The target was the response regulator rcp1 from Bacteroidota.

Target sequence: MNKNGAIVVVEDDIDDQEMFKDVFSELNYKNEIIFCSDGQQALNYLTATAAEPFIVFSDINMPNLNGIELRKQIHENENIRIKTIPYLFFTTSAEHDAVVEAYSKSIQGFFIKPSSYNDLKDVLKTIIEYWQKCESPIYVK

Starting minibinder sequence: SEKEKREKELKEIAKQILELVLKNSDPEDAEINELADQALAIYVNVKMGRIENKIDFYLETAKEIKEKLKEEIKKQ

Folding the sequences together gives this model.
């Protein structure tokens, strides 16, 4: 896991992209923030990047390769290094239960997308701080 | 209330999964990381008060995640 790698945000809504950008700026993370507007753009970035990303946040419903199809194509990719990156999916509250039931066997993290800046900040901070701690106890000596 | 009791149980199970991952896992184990992603999603959604319906489904899912995690750790 590359804690200093890029934070990749796959989000087609420009207003939501700006909210992510503002939250990461306030939290003062030093990671590069990469925005992709659809799943194909994200796939191209993830397969071409020279440095391993830290984490991927993705909407499920996107044009040109939805988030679930993106994760599936990455998982089937023989390049194993990109398979260990955390992939986290945002759903609307209206579709969350149906998505979890439909994809419960796929072993993916589904988050209900926050509607406020402060809720988004709290969610993103909790997720990132968990994965920043998760690097192997073997390496923290 | 019964709902509050089940939500507390769900949050605690998710927290236990996340702590187990931190103590016992190889950070390059993709299957353990995916189980951690699911548990983190449950923990966050419960903490934010976002799981109103189907609490029993999420409880069952969290218990399954915990059992799968224990099996994956044994493979290490």
């Amino acid at each position: 896991m590359n804690k200093n790698g890029a934070i990749v945000v796959v989000e087609d809504d420009i207003d939501d992209q700006e909210m992510f950008k503002d939250v990461f700026s306030e939290l003062n993370y030093k990671n590069e923030i990469i925005f992709c507007s659809d799943g194909q753009q994200a796939l191209n970035y993830l397969t071409a990047t020279a440095a391993e990303p830290f984490i991927v946040f993705s909407d499920i419903n996107m044009p040109n390769l939805n988030g679930i199809e993106l994760r599936k194509q990455i998982h089937e990719n023989e390049n194993i290094r990109i398979k260990t990156i955390p992939y986290l999916f945002f759903t609307t509250s209206a579709e969350h239960d149906a998505v979890v039931e439909a994809y419960s066997k796929s072993i993916q993290g589904f988050f209900i997308k926050p509607s406020s800046y402060n809720d988004l900040k709290d969610v993103l901070k909790t997720i990132i701080e968990y994965w920043q701690k998760c690097e192997s106890p073997i390496y923290v000596k | 209330s019964e709902k509050e009791k089940r939500e507390k149980e769900l949050k605690e199970i998710a927290k236990q999964i996340l702590e187990l991952v931190l103590k016992n896992s190889d950070p390059e184990d993709a299957e353990i990381n995916e189980l951690a992603d699911q548990a983190l999603a449950i923990y966050v959604n419960v903490k934010m008060g976002r799981i109103e319906n189907k609490i029993d489904f999420y409880l069952e899912t969290a218990k399954e995640i915990k059992e799968k995690l224990k099996e994956e750790i044994k493979k290490q």

All structures and binding effects described here were computed, and none was measured.

## Mutant 1: A36P

The binder was modified through A36P, and its predicted affinity for the target fell. In the starting design, which served as the first template, A36 sat in helix 2 against target W131. With proline there, the complex could not be modelled with confidence. Proline lacks the backbone NH that a helix uses for hydrogen bonding, so it probably distorted this segment. The template was retained.

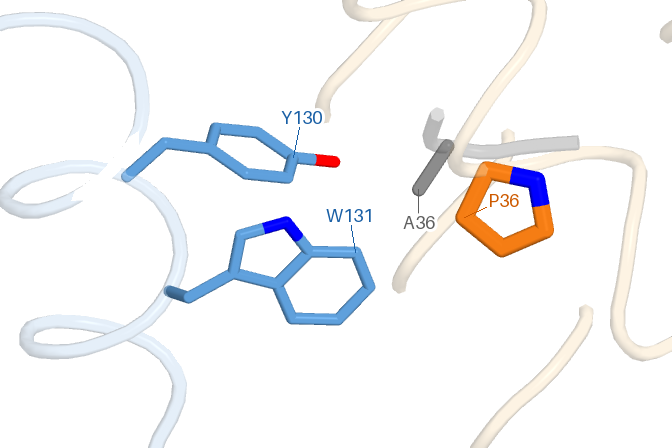
Binder substitution A36P, with the old side chain in gray, the new one in orange, and target Y130 and W131 in blue. Only one of the repeated predictions is pictured each time, with dashes for its possible hydrogen bonds; only those that persist from model to model count as bonds in the text.

## Mutant 2: S25A

The S25A mutant was dropped, as it was predicted to bind worse than the template. Binder S25, in the loop before helix 2, only grazed target P137, and the alanine version gave no reliable binding arrangement. So faint a contact did not explain the loss, though the serine hydroxyl may have helped shape the loop.

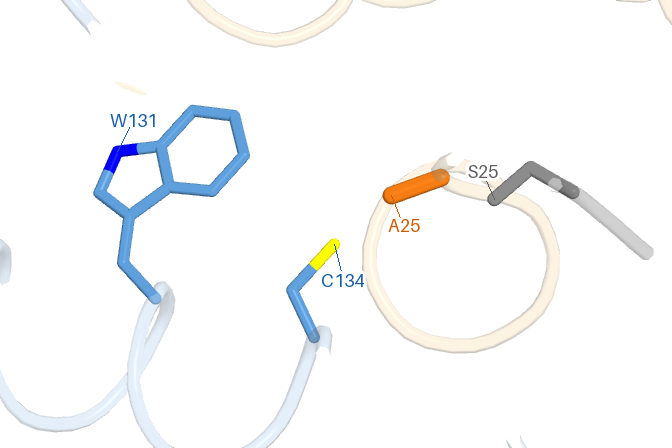
S25A laid onto the template's pose, with target W131 and C134.

## Mutant 3: A41Y

In predicted binding, the A41Y mutant was impaired, and it was set aside. The methyl group of binder A41, in helix 2, had rested on the target strand at G109, F110 and F111. The mutant could not be placed confidently, which suggested that helix and strand lay too close to admit an aromatic ring.

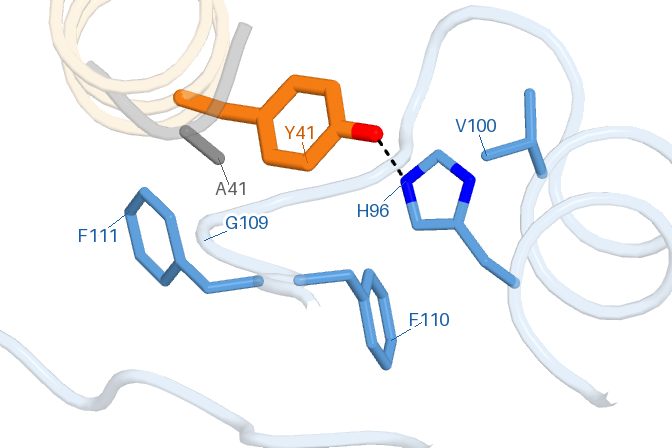
A41Y with target H96, V100, G109, F110 and F111.

## Mutant 4: N45K

When N45K was introduced, the prediction was looser binding. Binder N45, in helix 2, had hydrogen-bonded to the backbone of target F110 and I112 while leaning on I112. No dependable complex emerged with lysine, which is longer, charged and unable to accept a hydrogen bond, and so was probably a poor match for that backbone. The template kept N45.

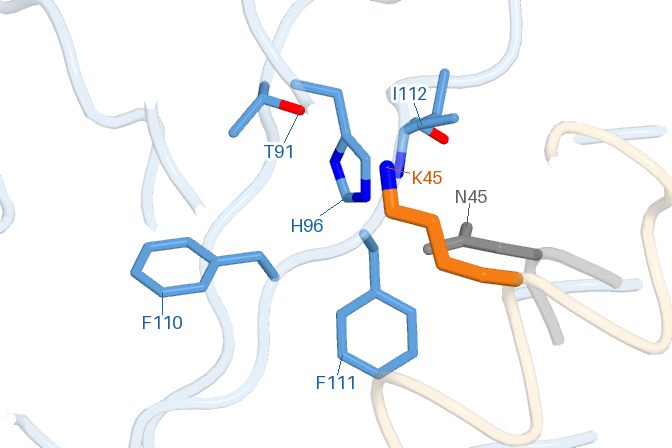
N45K laid onto the template's pose, with target T91, H96, F110, F111 and I112.

## Mutant 5: D37N

Compared with the template, D37N produced much tighter predicted binding. Binder D37, in helix 2, had lain against target L88. Asparagine kept that contact, added one with target W131 and formed a hydrogen bond to the backbone of target Y87. The two side chains are nearly the same size, so a likely reason was that a neutral amide costs less to bury beside nonpolar residues than a carboxylate does. This mutant became the template.

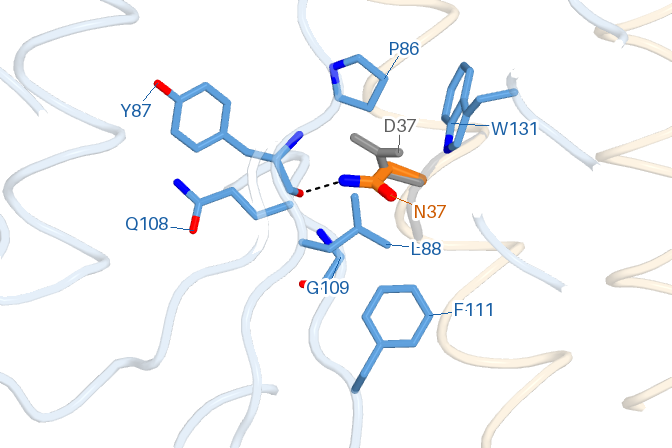
D37N among target residues including Y87, L88, F111 and W131.

## Mutant 6: R50F

With the binder modified through R50F, its computed affinity rose. Binder R50, in the loop after helix 2, had touched target I112 and formed a salt bridge with target D119. Phenylalanine gave up the salt bridge but covered both I112 and P114 of the target, and this nonpolar packing apparently outweighed the lost charge pair. Elsewhere, binder P27 reached target C134 and binder M48 reached target D122. The template now carried D37N and R50F.

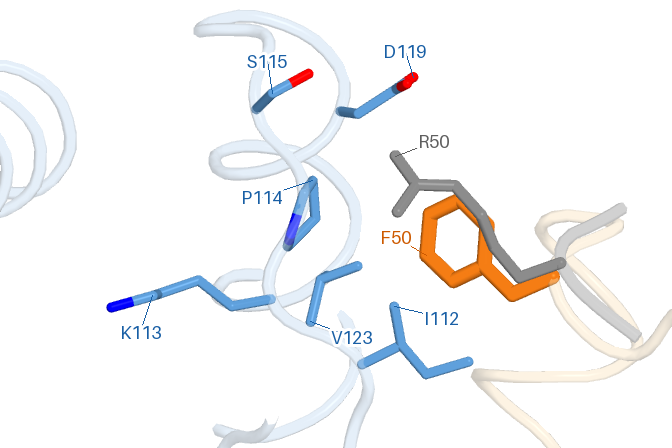
R50F with target residues including I112, P114 and D119.

## Mutant 7: L35A

The L35A mutant was not kept, since it bound worse in the prediction. Neither side chain at this helix 2 position held a steady target contact. Binder L18 and N37 gained hydrogen bonds to target Y130 and W131, respectively, while binder P27, N37 and L40 lost their respective packing against target C134, L88 and I127. The effect seemed indirect, perhaps because leucine supported the binder's own fold.

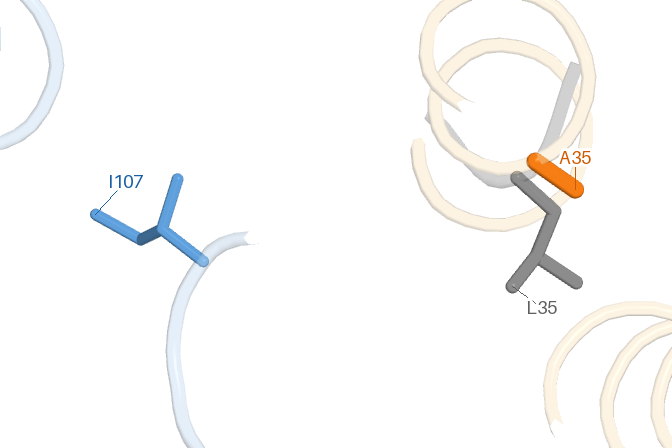
L35A with target I107.

## Mutant 8: N45W

As for modelled binding, the N45W mutant was severely impaired. Tryptophan lay against target H96, F110 and I112 and kept the hydrogen bond to the F110 backbone, but lost the one to I112. Along helix 2, binder L40, A41 and M48 lost touch with target W131, F110 and D122, respectively. The bulky ring may have shifted the helix, and new contacts between binder N37 and target W131 did not compensate. The template stayed as it was.

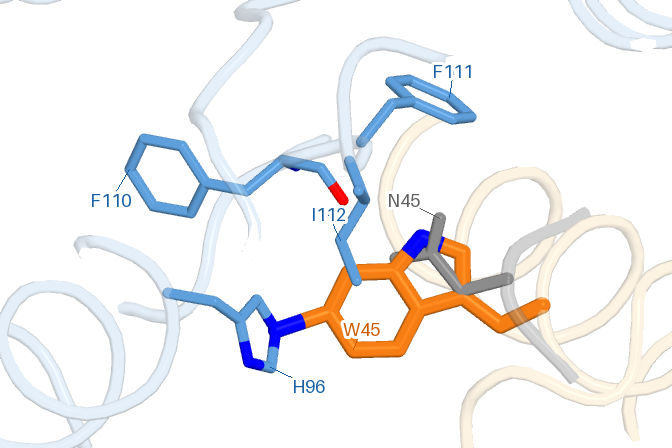
N45W with target H96, F110, F111 and I112.

## Mutant 9: N45L

Introducing N45L led to far looser predicted binding, and it was not carried forward. Leucine touched target H96 and I112 but made neither of asparagine's backbone hydrogen bonds. Among other shifts, binder N37 traded its bond to target Y87 for one to W131, and binder F50 left target P114. Since leucine is close to asparagine in size, this result, alongside lysine and tryptophan, suggested that the site needed the amide's hydrogen bonding as well as a compact shape.

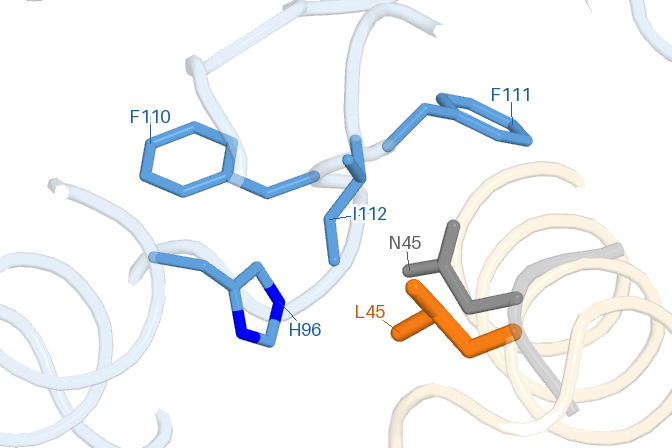
N45L with target H96, F110, F111 and I112.

## Mutant 10: V44F

Relative to the template, V44F gave much weaker computed binding. Binder V44, in helix 2, had fitted against target F111, V123 and T126. Phenylalanine kept the first two but met D122 in place of T126. Binder L40 also lost target I127, and binder E28 lost its hydrogen bond to target M1. The ring was probably too large to let the helix sit as before, and valine was retained.

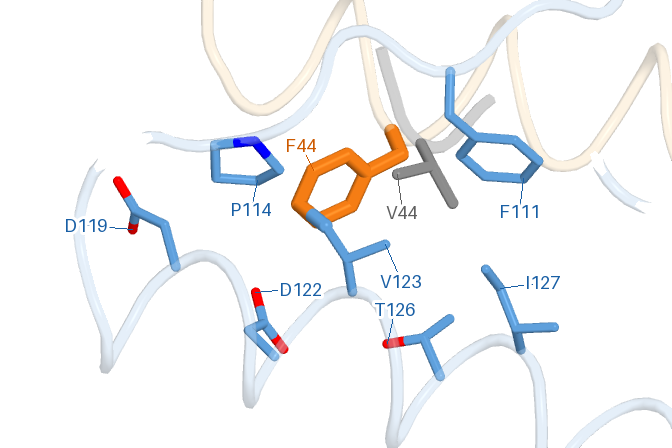
V44F among target residues including F111, D122, V123, T126 and I127.

## Mutant 11: F50M

The binder was altered by F50M, and its expected affinity declined. Methionine in this loop still met target I112 but no longer P114. Binder M48 lost target D122, and the salt bridge from binder K54 to target E101 disappeared. A flat, rigid ring seemed to cover the nonpolar patch better than a flexible chain, so F50 stayed in the template.

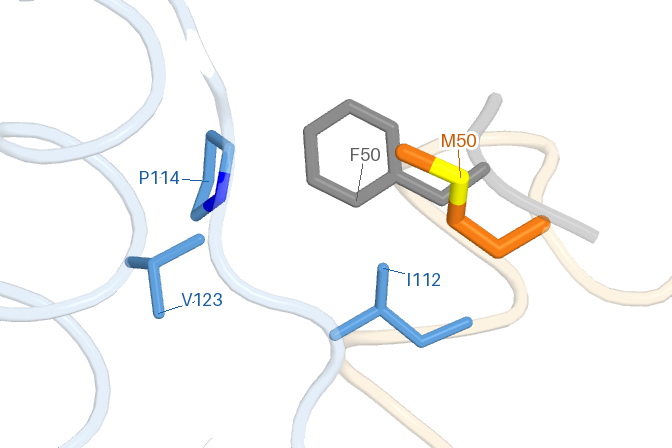
F50M with target I112, P114 and V123.

## Mutant 12: K68F

The K68F mutant showed no real gain or loss in predicted binding. Position 68, in binder helix 3, had no lasting target contact with either side chain. Binder N37 picked up packing with target W131, as did binder K54 with target D97, to no evident benefit. The added ring presumably lay outside the working interface, and it was not adopted.

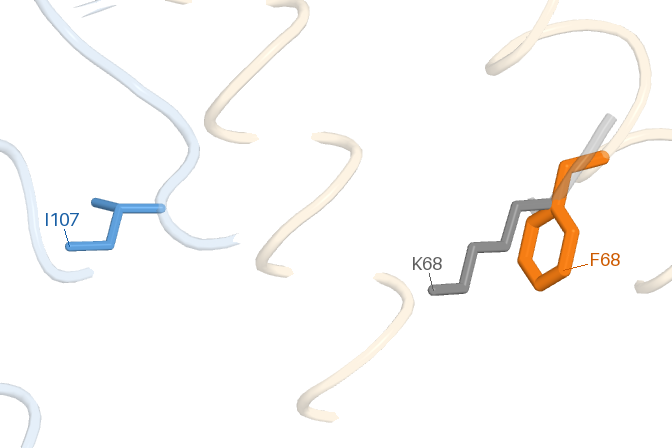
K68F with target I107.

## Mutant 13: A30D

In computed binding, the A30D mutant was essentially unchanged. Binder A30, early in helix 2, had touched target T84. Aspartate instead lay against target K83 and hydrogen-bonded to the T84 backbone, while binder P27 lost target C134. The new bond may only have repaid the cost of taking water from a carboxylate. The template kept alanine.

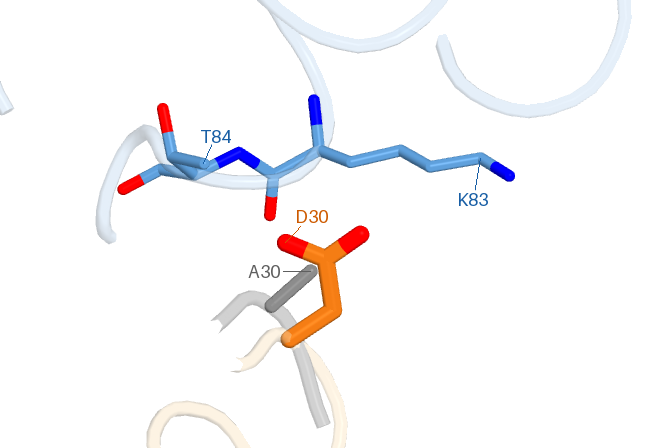
A30D with target K83 and T84.

## Mutant 14: N37D

When N37D restored the original aspartate, the prediction was looser binding. Like asparagine, it touched target L88 and hydrogen-bonded to the Y87 backbone, and it added packing with target P86 and a hydrogen bond to W131. Binder P27 and L40, however, lost target C134 and W131, respectively. The mere presence of a Y87 bond therefore could not explain asparagine's advantage, and the cost of burying a charge remained the more plausible reason. N37 was retained.

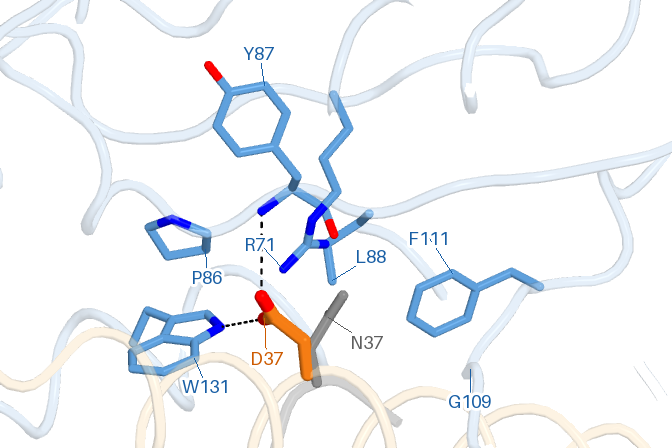
N37D among target residues including P86, Y87, L88 and W131.

## Mutant 15: L18V

Set against the template, L18V produced far looser modelled binding and was discarded. Both side chains at this helix 1 position touched target Y130. Elsewhere, binder L22, A41 and N45 lost packing with target K133, F110 and I112, respectively, although binder K54 gained a salt bridge to target D97. Valine is shorter and less suited to helices, and may have changed how helices 1 and 2 were seated.

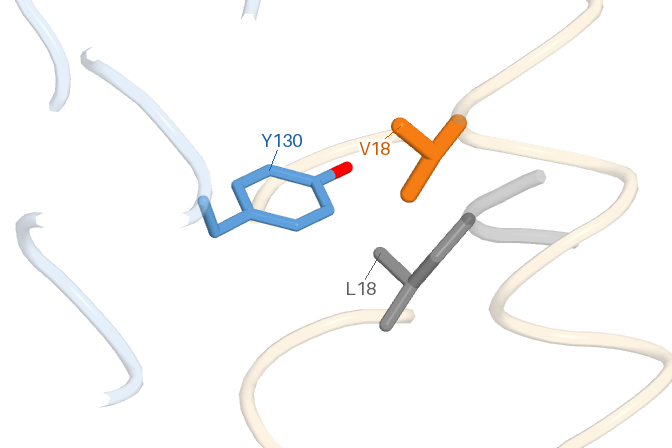
L18V with target Y130.

## Mutant 16: L18F

The binder was changed through L18F, and its predicted affinity fell. Phenylalanine also touched target Y130, so that contact did not explain the difference. Binder E28 lost its hydrogen bond to target M1, and binder K54 its salt bridge to target E101. With both a smaller and a larger residue faring worse, leucine's shape appeared to matter, and it stayed.

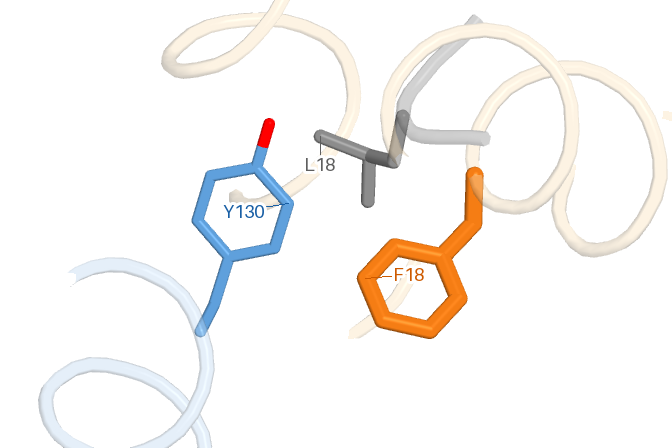
L18F with target Y130.

## Final design

The best design was mutant 6, carrying D37N and R50F. It was predicted to bind far better than the start, and its interface was modelled with moderate confidence.

Final sequence: SEKEKREKELKEIAKQILELVLKNSDPEDAEINELANQALAIYVNVKMGFIENKIDFYLETAKEIKEKLKEEIKKQ

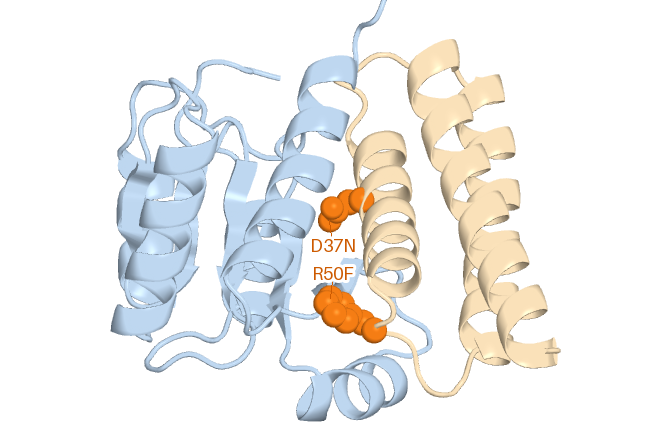
The final complex, with the target in pale blue, the binder in pale orange, and the side chains introduced by D37N and R50F as orange spheres.

## What the predictions favored

The predictions favored a binder whose helix 2 lay closely along the target's strand residues, with neutral amides facing the backbone. Binder N37 bonded to target Y87 and outperformed aspartate in both comparisons. Binder N45 bonded to target F110 and I112, and lysine, leucine and tryptophan all did worse. Between them, compact nonpolar residues were preferred, with binder A41 over target G109 to F111 and binder V44 against target F111, V123 and T126.

Around this core, the models favored phenylalanine at binder position 50 to cover target I112 and P114, and leucine at 18 against target Y130. Binder S25 and L35 were worth keeping despite little direct contact, whereas the substitutions tried at 30 and 68 were tolerated without gain. The changes to avoid, by these predictions, were proline at 36, aromatic bulk at 41 or 44, a negative charge at 37, resizing L18 and giving up the amide at 45.